# Shaping a nanobody against an Actinomycetes NIPSNAP protein

A tryptophan stood out on this face of the target, a NIPSNAP protein from Actinomycetes. It sat on a strand, in a site that also took in a helix and the long C-terminal loop.

Target sequence: MKFELRTYRASDGKMPALLARFTDHTLAIFARHGMHSVGYWLREDDPSVLVYLLWHEGDPAKNWSDFKVDPDWVAARSASEVDGSLTASIEATFLDPVEALAVGDLPTK

Starting nanobody: QVQLQESGGGLVQAGGSLRLSCAASGSTFSILNMGWYRQAPGKQREFVAISFGEGTLNAGSVKGRFTISRDNAKNTVYLQMNSLEPEDTAVYYCNVITLRGPYWGQGTQVTVSA

Here is the predicted structure of the unmutated complex.
């Protein structure tokens, strides 16, 4: 079971289209491939950079492989990228939680 | 183990509104986000909305009609569902993601009649 931190730099002027692709397509497709969205942020100092965290059910390599060939994803990527890629770069890092440093905002009984 | 208690489902006519709620209790694990998913008969479970810190995201299909909100003091997430359509008919599941993984509620039925 793995957390994955992803950092997308949007192509010049493409952040609105990138975000629309997430809300209209990517989030739903992630969900059906066991790729659970934890949160999404823009860098405060550079809003051309989207950072997000996924939690992978099962094997992340399989989840990504299945995601990449999903017909809905293939269609959404093609439709949104007729004038070039929405992303200039993508970085991905797998993370293990450090439970000793876990900070809970929710009360326990 | 996190326990999730959903409520607020029911039968409503098209154009109507419902408010779902889900309270989380149980183990001491940090909750990273809370959200809603739905599953119509014969279909895969689909994303509806999540609340993560001060941020929220909605699926495009419910944008402008559904609003997710959260009461952190009560560990409770809400889904205000307006302008309901027959295609919104589904079992709605509360979801919580912690450092140890996702937890799911039992589901609450929402039925929207024409």
């Amino acid at each position: 079971m793995k957390f994955e931190l992803r950092t997308y730099r949007a192509s010049d002027g493409k952040m609105p289209a990138l975000l629309a692709r997430f809300t209209d397509h990517t989030l739903a497709i992630f969900a059906r491939h066991g790729m659970h969205s934890v949160g999404y942020w823009l860098r405060e100092d550079d809003p051309s950079v989207l950072v997000y965290l996924l939690w992978h059910e099962g094997d992340p390599a399989k989840n990504w492989s299945d995601f990449k060939v999903d017909p809905d994803w293939v269609a959404a990527r093609s439709a949104s990228e007729v004038d070039g890629s929405l992303t200039a770069s993508i970085e991905a890092t797998f993370l293990d939680p450090v439970e000793a440093l876990a900070v809970g905002d929710l009360p326990t009984k | 183990q996190v326990q999730l208690q959903e409520s607020g489902g029911g039968l409503v006519q098209a154009g109507g509104s419902l408010r779902l709620s889900c309270a989380a209790s149980g183990s001491t694990f940090s909750i990273l986000n809370m959200g809603w998913y739905r599953q119509a008969p014969g279909k895969q479970r689909e994303f509806v909305a999540i609340s993560f810190g001060e941020g929220t995201l909605n699926a495009g299909s419910v944008k402008g009609r559904f609003t997710i909100s959260r009461d952190n003091a009560k560990n409770t997430v809400y889904l205000q569902m307006n302008s309901l359509e027959p295609e919104d008919t589904a079992v709605y599941y509360c979801n919580v993601i912690t450092l140890r993984g996702p937890y799911w509620g039992q589901g609450t039925q929402v039925t929207v009649s024409a």

Every structure and outcome here came from a computer prediction, and none was measured at the bench. Numbering runs sequentially along each chain, without an antibody scheme. Each design was built from the best so far, called the working design, and compared with it.

## The CDRs along the target's strands and tail

With valine in place of Ser27 and isoleucine in place of Leu99, the nanobody was predicted to hold the target far more loosely than the starting design did. Ser27 in CDR1 had no steady contact, while Leu99 in CDR3 had rested on target Pro97 and Ala102. Both new residues branch close to the backbone, which may have strained the loops, but no reliable complex emerged and neither swap could be singled out.

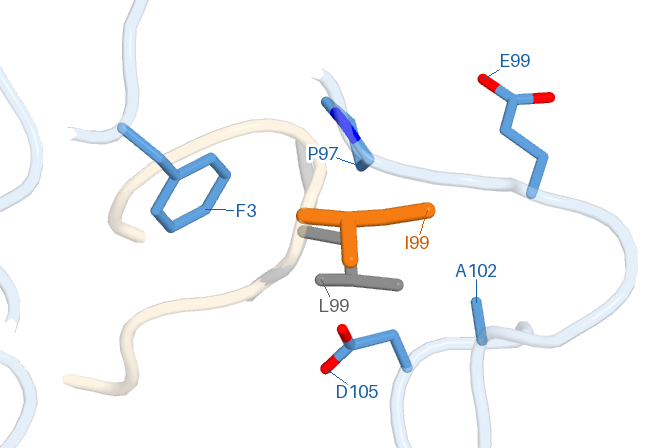
Isoleucine in place of Leu99 near target Phe3, Pro97 and Ala102, with the old side chain gray, the new one orange and target residues blue. These views use one predicted model apiece and draw its polar contacts as dashes; only those that persist from model to model count as bonds in the text.

Given asparagine in place of Ser30, expected binding was essentially unaltered. This CDR1 serine had grazed target Val103 and Gly104, whereas asparagine lay against target Ala102 and hydrogen-bonded to the Val103 backbone. The new bond perhaps only repaid the cost of taking the amide out of water. The swap was not kept.

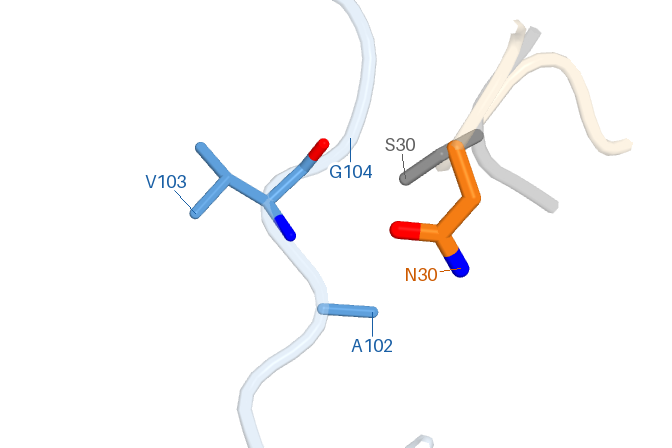
Asparagine in place of Ser30, beside target Ala102, Val103 and Gly104.

For the design with valine in place of Phe52 and serine in place of Ile97, predicted affinity declined sharply. Phe52 in CDR2 had covered target Gly39, Tyr40 and Trp41, and Ile97 in CDR3 had leaned on target His36. Both swaps removed nonpolar surface facing the strands, plausibly why the nanobody could no longer be placed with confidence.

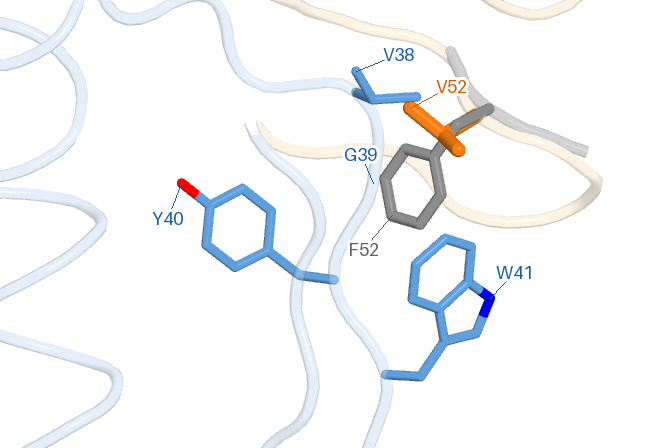
Valine in place of Phe52, overlaid on the earlier pose beside target Val38, Gly39, Tyr40 and Trp41.

A design with tyrosine in place of Leu32 and phenylalanine in place of Asn33 seemed, in the model, to bind far less strongly. In CDR1, Leu32 had nestled against target Phe3 and Val38, while Asn33 had hydrogen-bonded to the backbone of target Ser37 and Val38. A phenyl ring cannot make those bonds, and two aromatics may have crowded the spot, though the resulting complex was too uncertain to tell.

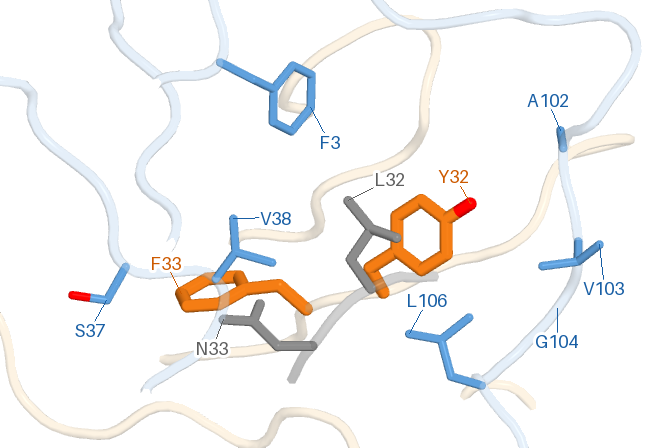
Tyrosine in place of Leu32 and phenylalanine in place of Asn33, near target Phe3, Ser37 and Val38.

With glutamate in place of Thr98 and proline in place of Leu99, the modelled grip was looser than the working design's. Position 98 only brushed target Phe3 either way. Proline skimmed target Phe3 and Pro97 without reproducing leucine's packing, and binder Ile97 came off target His36, although binder Phe29 picked up target Ala102. A shorter side chain and a constrained CDR3 backbone could explain this, but the added charge might also have mattered.

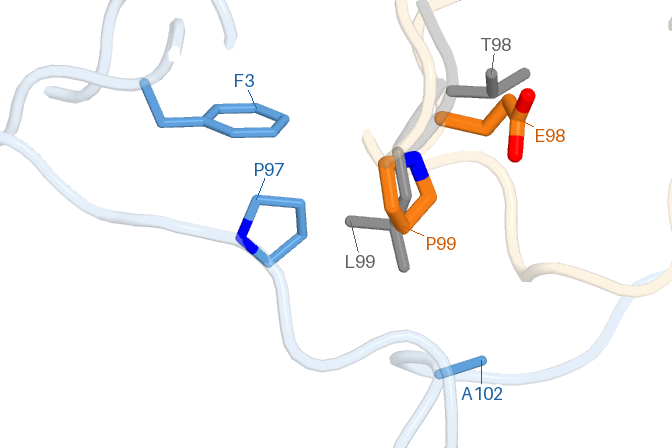
Glutamate in place of Thr98 and proline in place of Leu99, with target Phe3, Pro97 and Ala102.

Given tyrosine in place of both Ala59 and Pro102, the model expected greatly diminished binding and found no convincing arrangement. Ala59 in CDR2 had scarcely reached target Thr23, while Pro102 in CDR3 had sat against target Trp55. Proline fits aromatic faces well and stiffens loops, so its loss was a reasonable suspect, as was the extra bulk at 59.

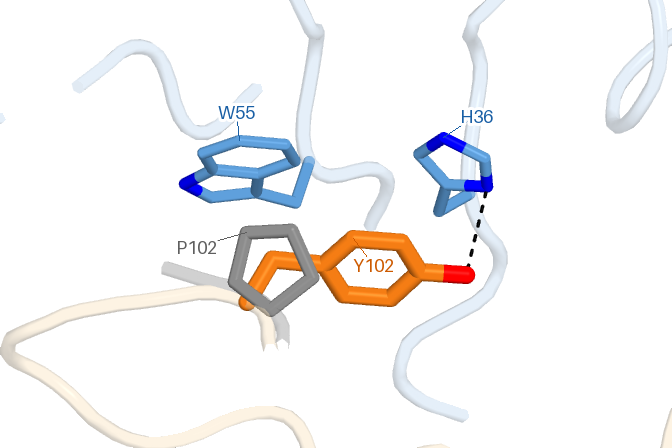
Tyrosine in place of Pro102, beside target His36 and Trp55.

For phenylalanine in place of Ser27 alone, computed affinity fell steeply, with no dependable pose. Since the serine had no steady partner, contacts did not explain the loss. The shape of CDR1 may have depended on this residue, so the earlier valine could have done harm too.

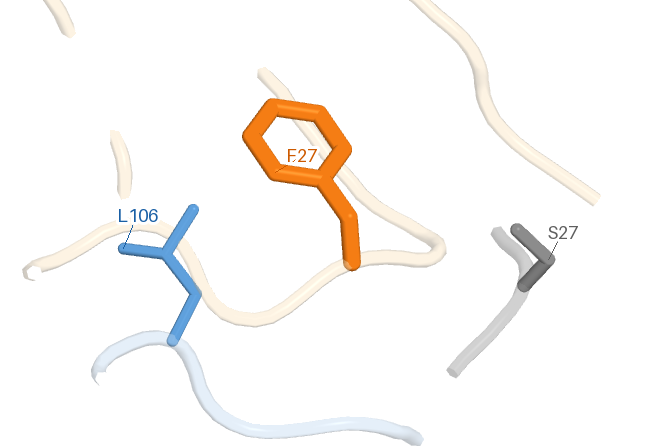
Phenylalanine in place of Ser27, overlaid on the earlier pose near target Leu106.

The design with isoleucine in place of Asn33 and tryptophan in place of Leu99 appeared to bind much less strongly in the prediction, and its placement was uncertain. Isoleucine had no polar group for the backbone of target Ser37 and Val38. Tryptophan may also have been too large for leucine's seat on target Pro97 and Ala102.

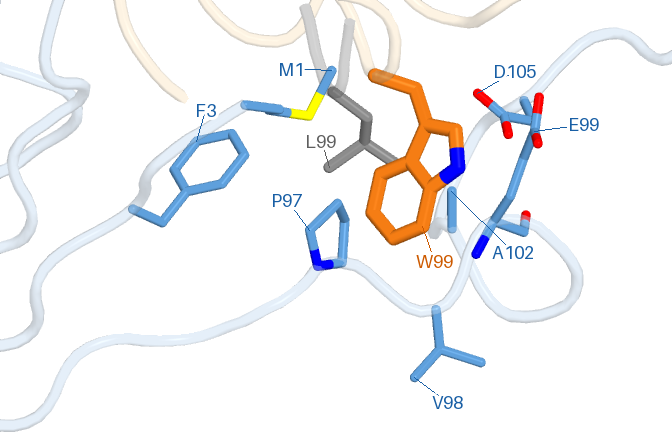
Tryptophan in place of Leu99, among target Phe3, Pro97, Glu99 and Ala102.

With methionine in place of Thr98, the predicted hold was far looser. Threonine had only brushed target Phe3, and the variant gave no trustworthy complex, so contacts offered little explanation. Threonine possibly helped shape the backbone presenting its neighbours, Ile97 and Leu99.

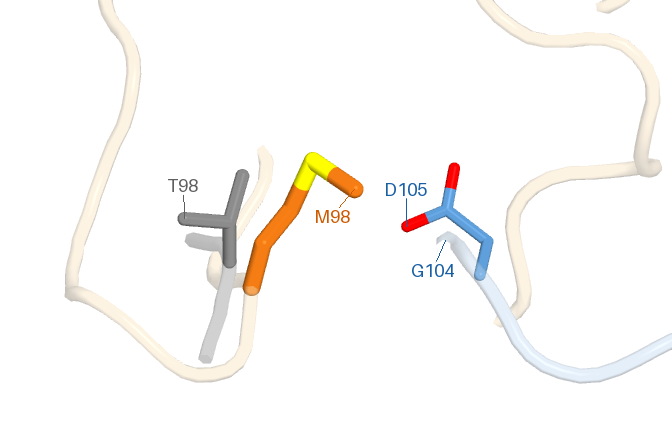
Methionine in place of Thr98, near target Gly104 and Asp105.

Given tryptophan in place of Leu32 and glutamine in place of Phe52, expected binding was diminished. The nanobody shifted, and tryptophan merely grazed target Val38 and Pro107, losing leucine's fit against target Phe3 and Val38. Glutamine stayed on target Gly39 and Tyr40 and bonded to the Tyr40 backbone, but gave up Trp41. The polar gain apparently did not cover the lost packing, and the starting sequence remained the working design.

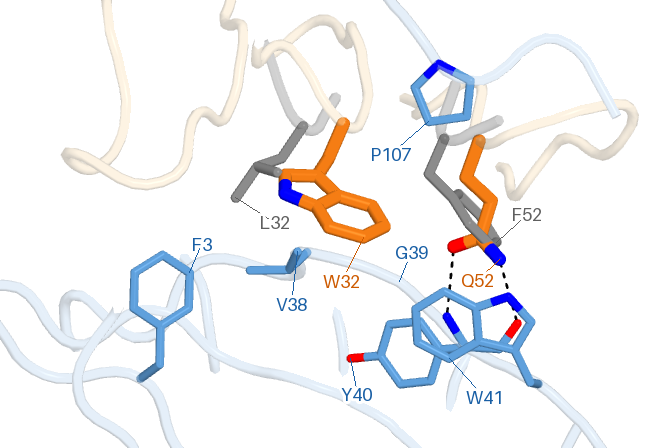
Tryptophan in place of Leu32 and glutamine in place of Phe52, with target Phe3, Val38, Tyr40 and Trp41.

## The helix side and the rim

For arginine in place of Ser30 together with tyrosine in place of Asn58, predicted affinity improved. Arg30 lightly touched target Gly104 and Asp105, and position 58 in CDR2 stayed at the fringe of target Thr23. Elsewhere, binder Phe47 gained target Ala28, binder Pro102 gained target His36, and the backbone bond from binder Gly60 moved from target Thr23 to Asp24. Binder Ile50 and Leu57 let go of target Ser37 and Leu27, respectively. Attraction between arginine and aspartate, or this resettling, may have helped, but neither swap was tested alone. Both entered the working design.

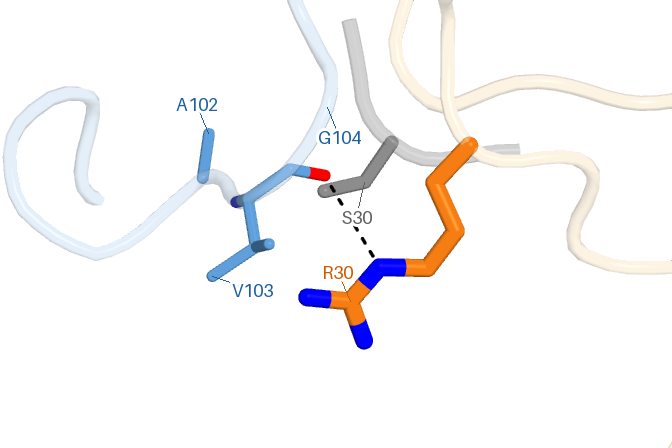
Arginine in place of Ser30, beside target Ala102, Val103 and Gly104.

A design with tyrosine in place of Leu57 seemed, as modelled, to bind less strongly than this new working design. The CDR2 leucine had lain on target Tyr40, whereas tyrosine met target Thr23 and Leu27 on the helix, and the pose moved. Binder Arg30 reached target Thr108 and framework Tyr37 engaged target His36, but binder Leu32 and Asn33 both lost target Val38. That looked like a poor trade, and leucine stayed.

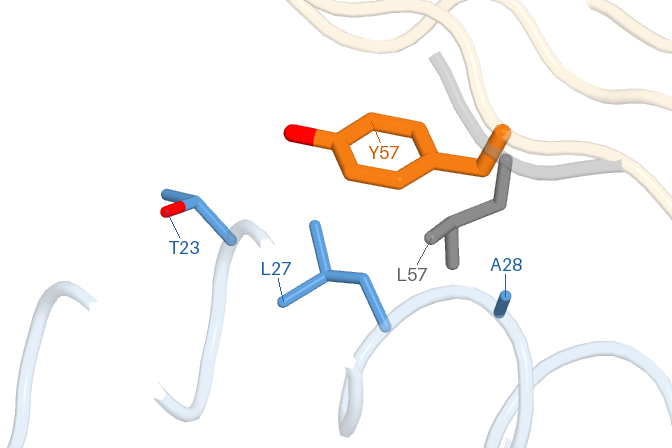
Tyrosine in place of Leu57 near target Thr23, Leu27 and Ala28, with the old binder overlaid on the new pose.

With serine in place of Arg100, the nanobody was predicted to hold on more tightly. This CDR3 arginine had formed a salt bridge with target Glu99 at the start, but by now only skimmed that residue and target Trp55. Serine just brushed Trp55, and binder Phe47 lost target Ala28, so contacts did not account for the gain. Shedding a long, charged side chain without a firm partner may have helped. The swap was kept.

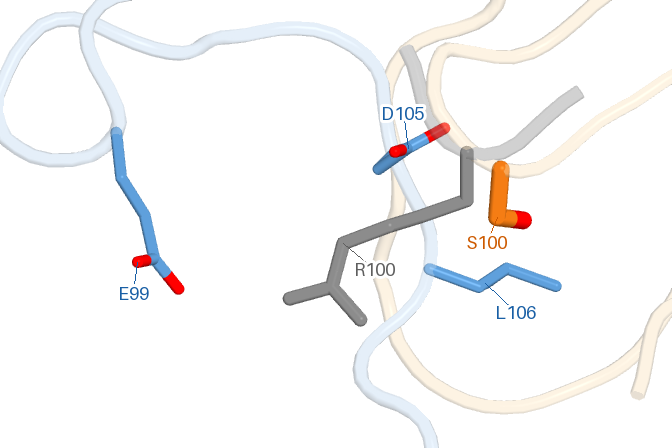
Serine in place of Arg100, near target Glu99, Asp105 and Leu106.

## The His36 to Trp41 strand and the neighbouring tail

Given asparagine in place of Ile97, the model expected much weaker binding. Isoleucine had pressed against target His36 and Trp55, while asparagine made only glancing contact with those rings and target Ser37. In the framework, Tyr37 gained target Ala28 and Gln44 lost target Arg32. As a lone swap between similarly sized residues, this was good evidence that the aromatic patch preferred a nonpolar partner. Isoleucine stayed.

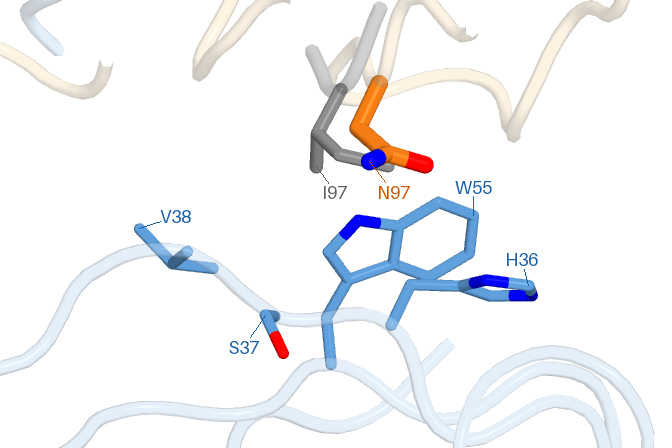
Asparagine in place of Ile97, with target His36, Ser37, Val38 and Trp55.

For serine in place of both Phe29 and Asn33, computed affinity improved. Phe29 had lacked a steady contact, and Ser29 just reached target Asp105. Ser33 kept the hydrogen bond to the target Ser37 backbone and still lay against Val38, though without bonding to it. Binder Tyr37 gained target Ala28, and binder Ile50 regained target Ser37. A smaller polar residue may have let the strand sit closer, or removing an idle aromatic may have helped. Both swaps were carried forward.

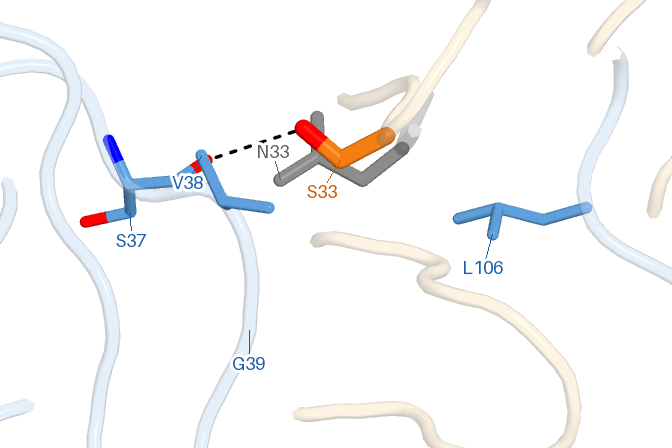
Serine in place of Asn33, beside target Ser37, Val38 and Gly39.

The design with asparagine in place of Ile31 and serine in place of Gly53 appeared, by prediction, to bind far less strongly. The old CDR1 and CDR2 residues had only grazed the target's tail, and both replacements hydrogen-bonded to target Asp105, Asn31 backbone to backbone. However, binder Phe52 left target Trp41 while gaining Ser37 and Val38, which binder Ile50 and Ser33 respectively lost. Binder Phe47 regained target Ala28. The new bonds seemingly came at the expense of a better fit on the strand, and neither swap was kept.

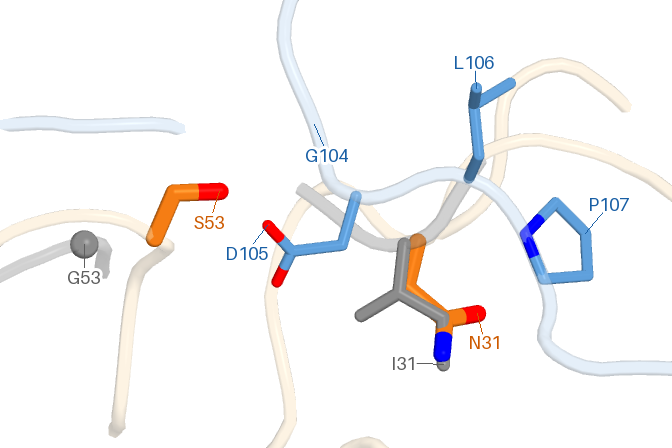
Asparagine in place of Ile31 and serine in place of Gly53, along target Gly104, Asp105, Leu106 and Pro107.

## The interface as a whole

The best design carried serine in place of Phe29, Asn33 and Arg100, arginine in place of Ser30 and tyrosine in place of Asn58. It was predicted to bind far better than the start, through a confidently modelled interface.

Final nanobody: QVQLQESGGGLVQAGGSLRLSCAASGSTSRILSMGWYRQAPGKQREFVAISFGEGTLYAGSVKGRFTISRDNAKNTVYLQMNSLEPEDTAVYYCNVITLSGPYWGQGTQVTVSA

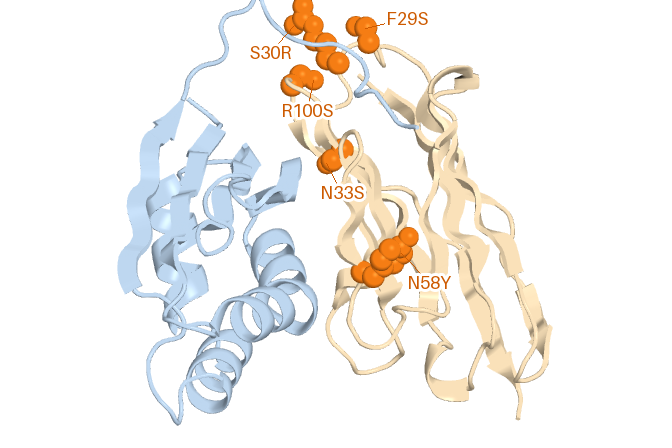
The final complex, with the target pale blue, the nanobody pale orange and side chains that differ from the start as orange spheres.

The predictions favored nonpolar cover over the target's strands: binder Ile97 and Pro102 on target His36 and Trp55, binder Leu32 and Leu99 around target Phe3, and binder Phe52 across target Gly39 to Trp41. Of these, only Ile97 was tested alone. Framework Tyr37, Gln44, Phe47 and Trp104 lined the target's helix. At binder position 33, the favored side chain was small and able to hydrogen-bond to the strand backbone, while leucine suited 57 better than tyrosine, and serine suited 100 better than arginine.

The predictions argued against a polar residue at 97 and against disturbing Ser27 or Thr98, despite their scant contacts. Less directly, they disfavored large aromatics at 32, 33, 99 and 102, and extra hydrogen bonds gained at the cost of packing on the strands.